Mutations in a nanobody designed against a SnoaL-like protein

Target, a SnoaL-like domain-containing protein from Sphingomonadaceae: MKSLSEIVSSFMGTFNVGDYEAMLEFISDTAVYIDPNGIEHKGRAAVGEALAPGFAVSDSKSHYEVTATMIDEDQSMGLVTWTLLITAPDETQSSIDGLDILHVRDGKIILKDAFCKANEIAVRQVA

Starting binder, a 126-residue nanobody (VHH): QVQLVESGGGLVQAGGSLRLSCAASGRSISKYSVGWFRQAQGKEREFVATINGVGDSTYYTNSVKGRFTISRDDATNTVYLQMNSLKPEDTAIYYCAATSLFFGWLLISEGLYDYWGQGTQVTVSS

The two are predicted to dock like this:
């Protein structure tokens, strides 16, 4: 049985090697992915579709640089901070700082709650 | 360089359907993520949907999920937006746009799209 730390690091690693099928093997059948825009993707199929663009081969390149990992064994969760580096075909580079909160059960991701910093803060009305 | 031309807009009754087309020329749409944006009068342009050029992965804004379907046909170099169960709130000018980036959630930012069509009007009456 892999440790929580191993599950978290191995899952995050799939995004850099571009191994979509390996990424999907970490995803629970009932997993939820909440993306940085707050959109929920429920179930392995929907999660896989939402994450698939980051695994596609293109003229642009991306790389996640993990900057910190925190593990809470009691809550079965990991927090991973990262910088996403994007290189356009003309070699222009952009970056986005963000994090994932990952909840794990039975060796599988059951919740991927993603956040990132933005150039402009959107304020939402609650009612 | 890719050129984009939208078509298929028009007037439709609430609950009806339309299919928008984004015809591309100059380069294959397989090199791009192609997205649809819309702008209602007096509002900022907003993201609707995008499709990745490889693998056909799609991403939708919440207000259209389950009602709109983005697709592509590489043989005709065209991206489609099938809009079902239309509401008056869907009334807008619809633009297609292309970027070389292949990400879902990131592609809601219109600033990442390098190529834009001129727009097609969709009007949904009650």
């Amino acid at each position: 049985m892999k440790s929580l730390s191993e599950i978290v690091s191995s899952f995050m690693g799939t995004f850099n090697v571009g191994d979509y099928e390996a990424m999907l093997e970490f995803i629970s059948d009932t997993a939820v992915y909440i993306d940085p825009n707050g959109i929920e993707h429920k179930g392995r199929a929907a999660v896989g579709e939402a994450l698939a663009p980051g695994f596609a081969v293109s003229d642009s390149k991306s790389h996640y640089e993990v900057t910190a990992t925190m593990i809470d064994e009691d809550q079965s969760m990991g927090l991973v901070t990262w910088t996403l580096l994007i290189t356009a075909p003309d070699e222009t580079q952009s970056s986005i700082d963000g994090l994932d909160i990952l909840h794990v059960r039975d060796g599988k991701i059951i919740l991927k709650d993603a956040f990132c910093k933005a150039n402009e803060i959107a304020v939402r009305q609650v009612a | 360089q890719v050129q984009l031309v939208e078509s298929g807009g028009g007037l439709v009754q609430a609950g009806g359907s339309l299919r928008l087309s984004c015809a591309a020329s100059g380069r294959s749409i397989s090199k791009y993520s192609v997205g649809w944006f819309r702008q209602a009068q007096g509002k900022e342009r907003e993201f609707v949907a995008t499709i990745n050029g490889v693998g056909d992965s799609t991403y939708y804004t919440n207000s259209v999920k389950g009602r709109f379907t983005i697709s592509r046909d590489d043989a005709t170099n065209t991206v489609y937006l099938q809009m079902n169960s239309l509401k008056p709130e869907d009334t807008a000018i619809y633009y297609c746009a292309a970027t070389s980036l292949f990400f879902g959630w990131l592609l809601i930012s219109e600033g990442l799209y390098d190529y834009w069509g001129q727009g097609t009007q969709v009007t949904v009456s009650s």

The site combined strand residues of the target, including Asp35, Ile39, Leu84, Ile86, Ile96 and Cys116, with a loop at Pro36 and Asn37, helical Pro53 and Gly54, and a loop running from Ala56 to Ser60. The binder met it mainly through CDR3 and CDR2. Residues are numbered sequentially along each chain, without an antibody numbering scheme.

Every structure and outcome here came from prediction, not from a laboratory measurement. Each trial was compared with the parent sequence, meaning the best design up to that point.

Trial 1 made F102G/G104L in CDR3. Binder Phe102 had rested against target Ala56 and Ser58, while Gly104 only grazed target Pro53. As I read the prediction, the pair was a large loss for binding. No reliable binding pose emerged. Removing a ring or crowding the glycine position could have disturbed the loop, but this trial could not separate the two.

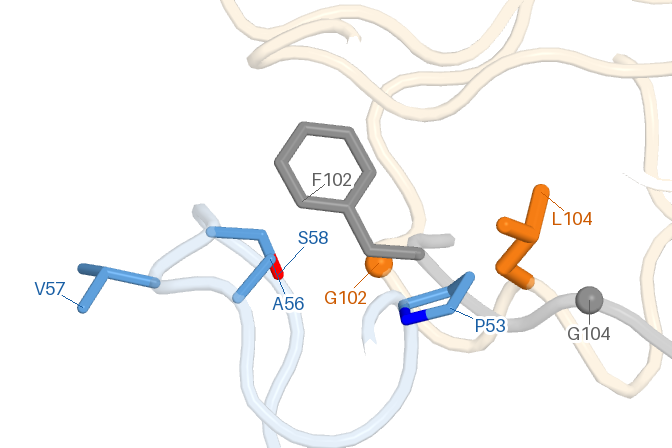
F102G/G104L laid onto the parent pose near target Pro53, Ala56 and Ser58, with old side chains gray, new ones orange and target residues blue. Here and below, any dashes link polar atoms that lie close in one sampled model; only those that persist from model to model count as bonds in the text.

Trial 2 made Y59V in CDR2, where Tyr59 had hydrogen-bonded to target Asp35 and Asn37 and lain against Asp35 and Ile39. The change hurt predicted binding. Valine kept no consistent contact, probably because it is short and lacks a hydroxyl. New contacts elsewhere, including a salt bridge from binder Arg27 to target Asp59, did not compensate.

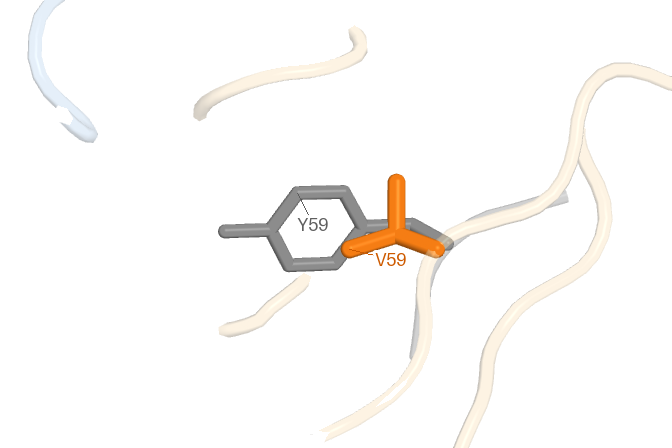
Y59V, with the parent binder laid onto the new pose.

Trial 3 made S57M/Y59S in CDR2. Ser57 had touched target Pro53, and Tyr59 had engaged target Asp35, Asn37 and Ile39. Our calculations indicated that the pair strongly disfavored complex formation. The binder could not be placed with confidence. Losing the tyrosine plausibly contributed, given trial 2, but the methionine's share was unknown.

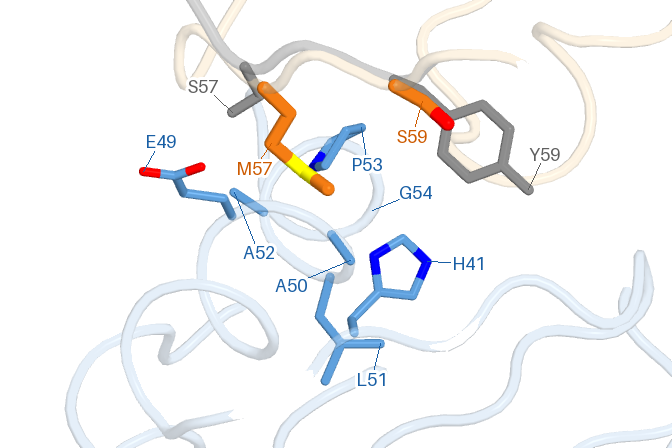
S57M/Y59S laid onto the parent pose, near target His41, Glu49 and Pro53.

Trial 4 made G104K, replacing the CDR3 glycine that had brushed target Pro53. With G104K in place, the binder was predicted to bind far worse. Its position on the target became uncertain. A long, charged side chain may have been hard to accommodate in this part of the loop.

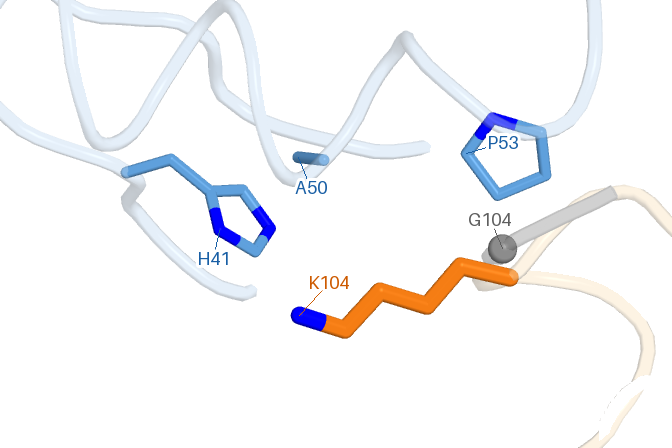
G104K with target His41, Ala50 and Pro53.

Trial 5 made N52S/W105F. Asn52 in CDR2 had barely reached target Pro53. Trp105 in CDR3 had nestled against target Asp35, Pro36, Ile96 and Cys116, with a backbone hydrogen bond to Asn37. The predicted outcome was a less stable complex. Phe105 kept the backbone bond and the Pro36 and Cys116 contacts but lost Asp35 and Ile96, while Ser52 made no lasting contact. The smaller ring probably filled the site less well, although neither mutation was tested alone.

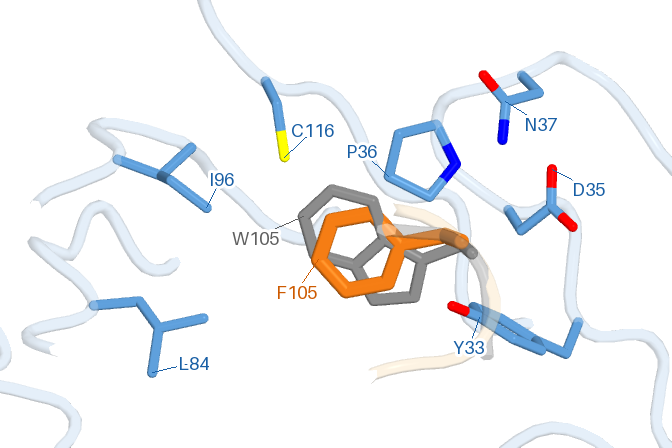
W105F among target Asp35, Pro36, Asn37, Ile96 and Cys116.

Trial 6 examined F102W, enlarging the CDR3 ring that had lain on target Ala56 and Ser58. Predicted binding was diminished by it. There was no dependable pose from which to read contacts, so a poor fit of the bulkier indole against this target loop remained a guess.

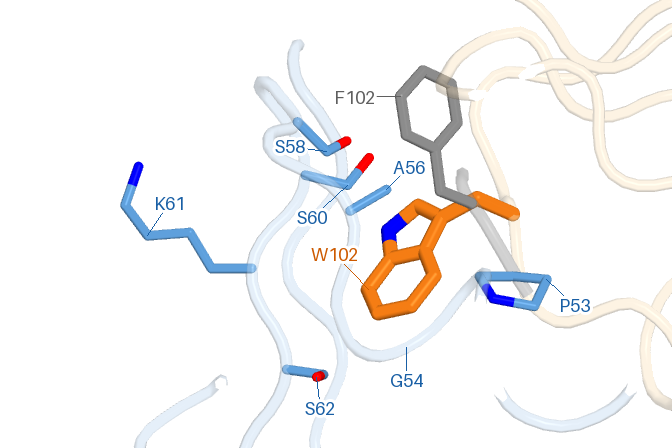
F102W near target Pro53, Ala56, Ser58 and Ser60.

Trial 7 made V54I/I108L. Val54 in CDR2 had lightly touched target Ala56 and Val57, and Ile108 in CDR3 had leaned on target Asn37. On my reading, the pair was a loss for predicted binding. The modelled pose was unreliable. Both mutations preserved hydrophobic character, which suggested that size or branching mattered at one or both positions.

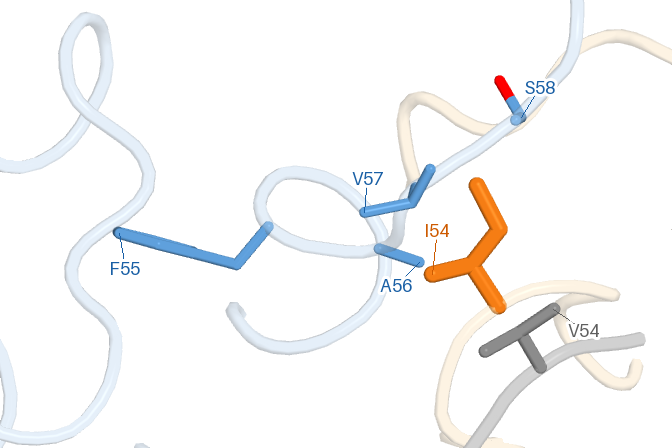
V54I laid onto the parent pose, beside target Phe55, Ala56, Val57 and Ser58.

Trial 8 made F102D, putting an acid in place of the ring that had contacted target Ala56 and Ser58. The change was about neutral for predicted binding, and it was not carried forward. Asp102 touched target Pro53, while binder Ser57 and Thr58 gained hydrogen bonds to target Glu49. Those CDR2 bonds may have offset the lost aromatic packing.

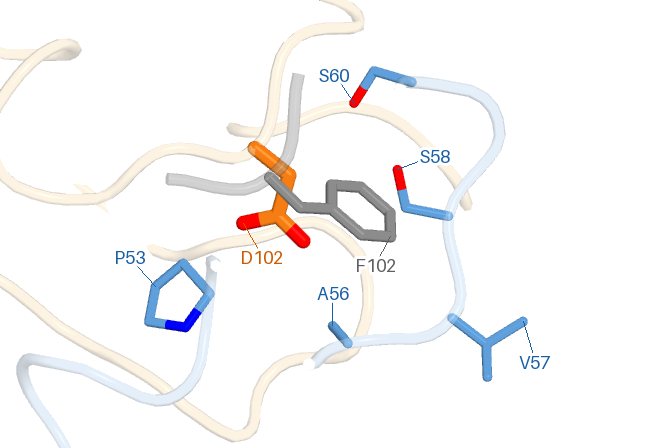
F102D with target Pro53, Ala56, Ser58 and Ser60.

Trial 9 made F102L, an aliphatic replacement for the same ring beside target Ala56 and Ser58. Our calculations indicated that it disfavored complex formation. Leucine retained both contacts and added target Pro53. Elsewhere, binder Val54 gained target Ala56 and binder Trp105 gained target Leu84, while binder Ser100 lost target Pro89. These contacts did not readily explain the decline.

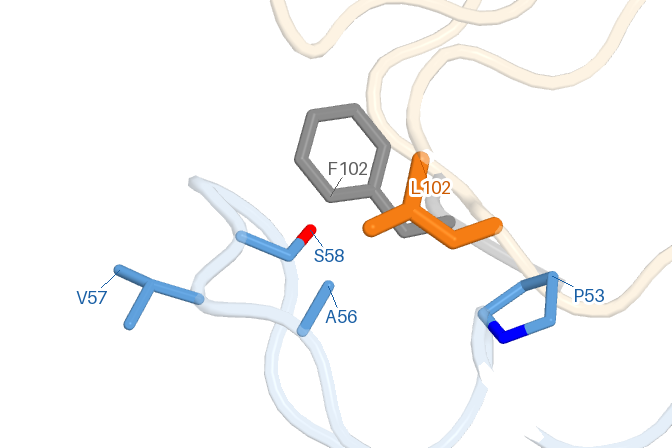
F102L with target Pro53, Ala56, Val57 and Ser58.

Trial 10 made L106D in CDR3, where Leu106 had sat against target Ile96. With this mutation, the binder was expected to bind far worse. No convincing arrangement of the complex was found. A carboxylate is costly to strip of water, and the nonpolar surface around target Ile96 probably offered nothing in return.

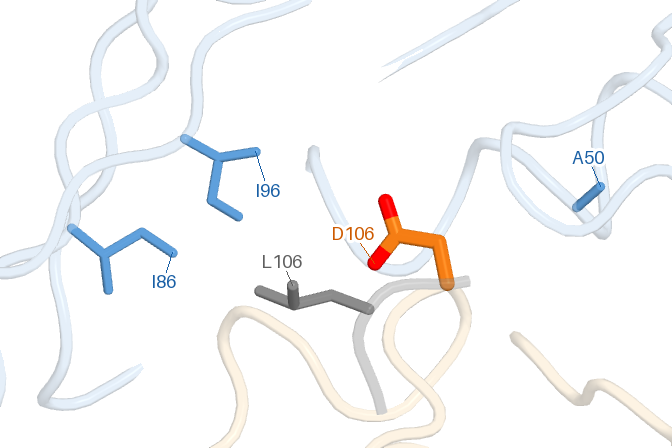
L106D laid onto the parent pose, near target Ala50, Ile86 and Ile96.

Trial 11 made Y59G, removing the CDR2 side chain that had reached target Asp35, Asn37 and Ile39. The computed outcome was a destabilized complex. Glycine held no stable contact, and added packing by binder Val54 and Trp105 did not make up the difference. As with valine, the likely cause was the loss of tyrosine's reach and interactions.

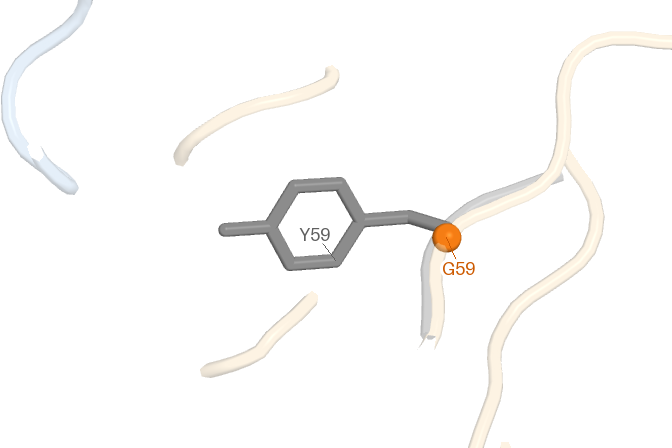
Y59G, with the parent binder superimposed on the new pose.

Trial 12 examined G104L alone, at the glycine that had skimmed target Pro53. Predicted binding was essentially unaffected, and the parent sequence stayed. The pose shifted: Leu104 met target Ala50, binder Phe102 gained target Ser62 and Ile86, and binder Tyr59 let go of target Asp35 and Asn37. Gains and losses apparently balanced. The large loss in trial 1 therefore seemed to stem from F102G or the combination, and bulk alone was unlikely to explain the lysine result.

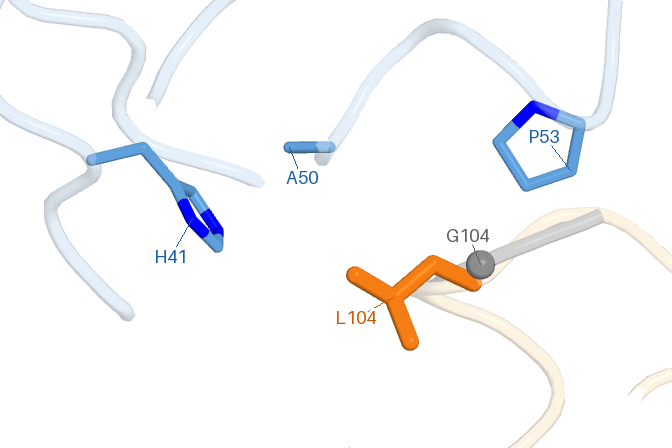
G104L with target His41, Ala50 and Pro53.

Trial 13 made S100F/F103P in CDR3. Ser100 had formed a backbone hydrogen bond to target Ser60 and touched Pro89, while Phe103 had rested on target Gly54 and Ser62. The way I saw it, this was a large predicted loss for binding. The binder had no well-defined placement. Proline may have distorted the loop, or the new ring at position 100 may have crowded it.

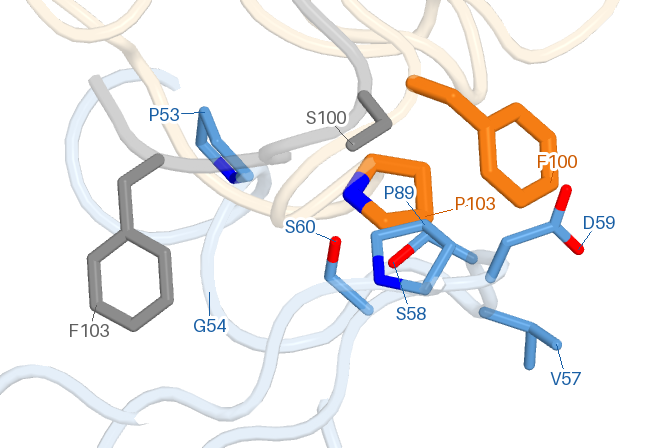
S100F/F103P laid onto the parent pose, near target Gly54, Ser58, Ser60 and Pro89.

Trial 14 made T58V/L106Y. Thr58 in CDR2 had made no persistent target contact, and Leu106 in CDR3 had touched target Ile96. The change hurt modelled binding. Tyr106 spread across target Leu84, Ile86 and Ile96, and Val58 stayed out of steady contact, so the contacts gave no clear reason. Burying a hydroxyl among nonpolar residues was one possible cost, and an effect of valine on CDR2 was another.

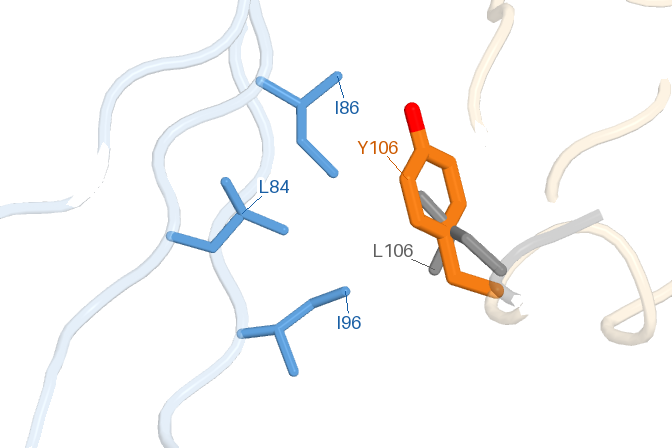
L106Y against target Leu84, Ile86 and Ile96.

Trial 15 made L101N in CDR3, where Leu101 had only marginal contact with target Ser60 and Ile86. Our calculations indicated that it favored complex formation, and this variant became the parent sequence. Asn101 lightly touched the same residues and target Ser58. Binder Trp105 gained target Leu84 and binder Ser100 lost target Pro89, but both shifts had also appeared in poorer variants. A polar amide may simply have suited the serine-rich surroundings better than a loosely packed leucine.

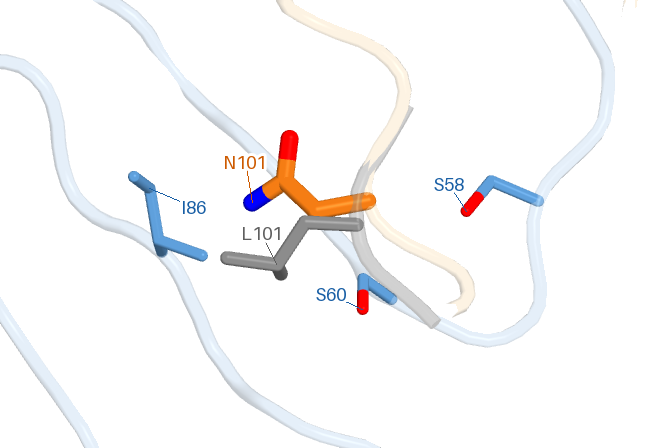
L101N near target Ser58, Ser60 and Ile86.

Trial 16 added F103I/L112I to the parent sequence carrying L101N. In its CDR3, Phe103 had contacted target Gly54, Ser62 and Tyr64, and Leu112 had just reached target Ile86. With both mutations in place, the binder was predicted to bind better, and they were kept. Ile112 settled against Ile86, whereas Ile103 only grazed its neighbors and binder Tyr59 lost its hydrogen bond to target Asp35. Closer packing at position 112 was a plausible reason, but neither mutation was isolated.

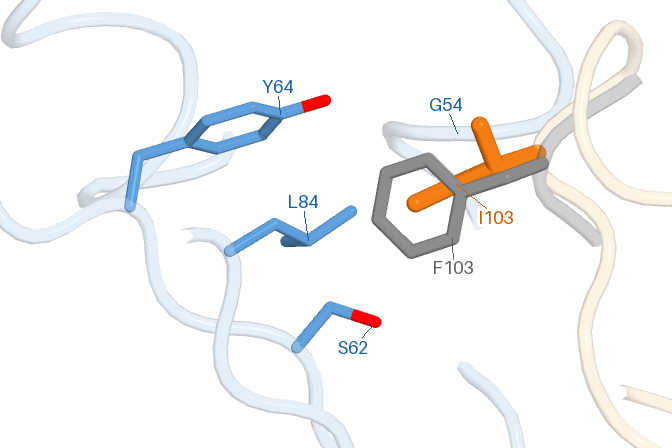
F103I with target Gly54, Ser62, Tyr64 and Leu84.

The best design overall carried L101N/F103I/L112I: QVQLVESGGGLVQAGGSLRLSCAASGRSISKYSVGWFRQAQGKEREFVATINGVGDSTYYTNSVKGRFTISRDDATNTVYLQMNSLKPEDTAIYYCAATSNFIGWLLISEGIYDYWGQGTQVTVSS

It was predicted to bind far better than the starting nanobody, although confidence in its modelled interface was only moderate.

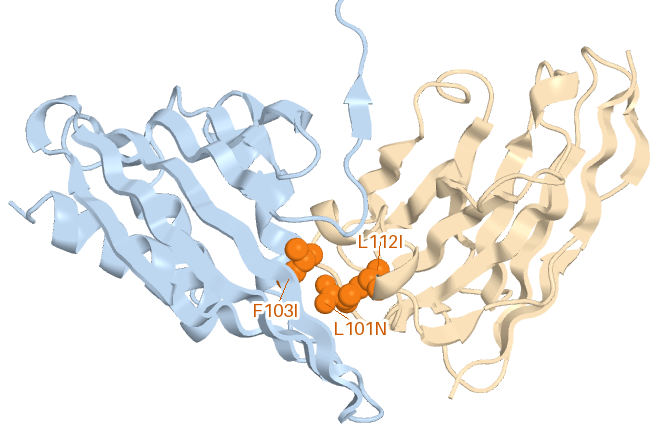
The whole final complex, with the target pale blue, the binder pale orange and the side chains of L101N/F103I/L112I as orange spheres.

The predictions favored an interface centered on a large aromatic residue at binder position 105. In the best design, Trp105 lay against target Asp35, Pro36, Trp82, Leu84, Ile96 and Cys116, and its backbone bonded to Asn37. Binder Ile108 and Ile112 added aliphatic packing on target Asn37 and Ile86, respectively, while binder Asn52, Val54 and Phe102 covered the area around target Pro53. Polar contacts held the target's Ser58 to Ser60 stretch, through hydrogen bonds from binder Ser100 and a salt bridge from binder Arg27 to target Asp59. Binder Glu44 sat near target Glu120, a possible repulsion that went untested.

Among the binder residues compared, the predictions preferred polar asparagine at 101 and isoleucines at 103 and 112 as a pair. They also preferred tyrosine to small residues at 59, even though it ultimately retained only its packing on target Ile39. Position 102 followed no simple hydrophobic rule, since aspartate matched phenylalanine while leucine and tryptophan fell short. The clearest things to avoid were lysine at 104 and aspartate at 106, where glycine and nonpolar leucine, respectively, were retained. F102G/G104L, S57M/Y59S and S100F/F103P were strongly disfavored as pairs, and a longer list of contacts did not by itself mean better predicted binding.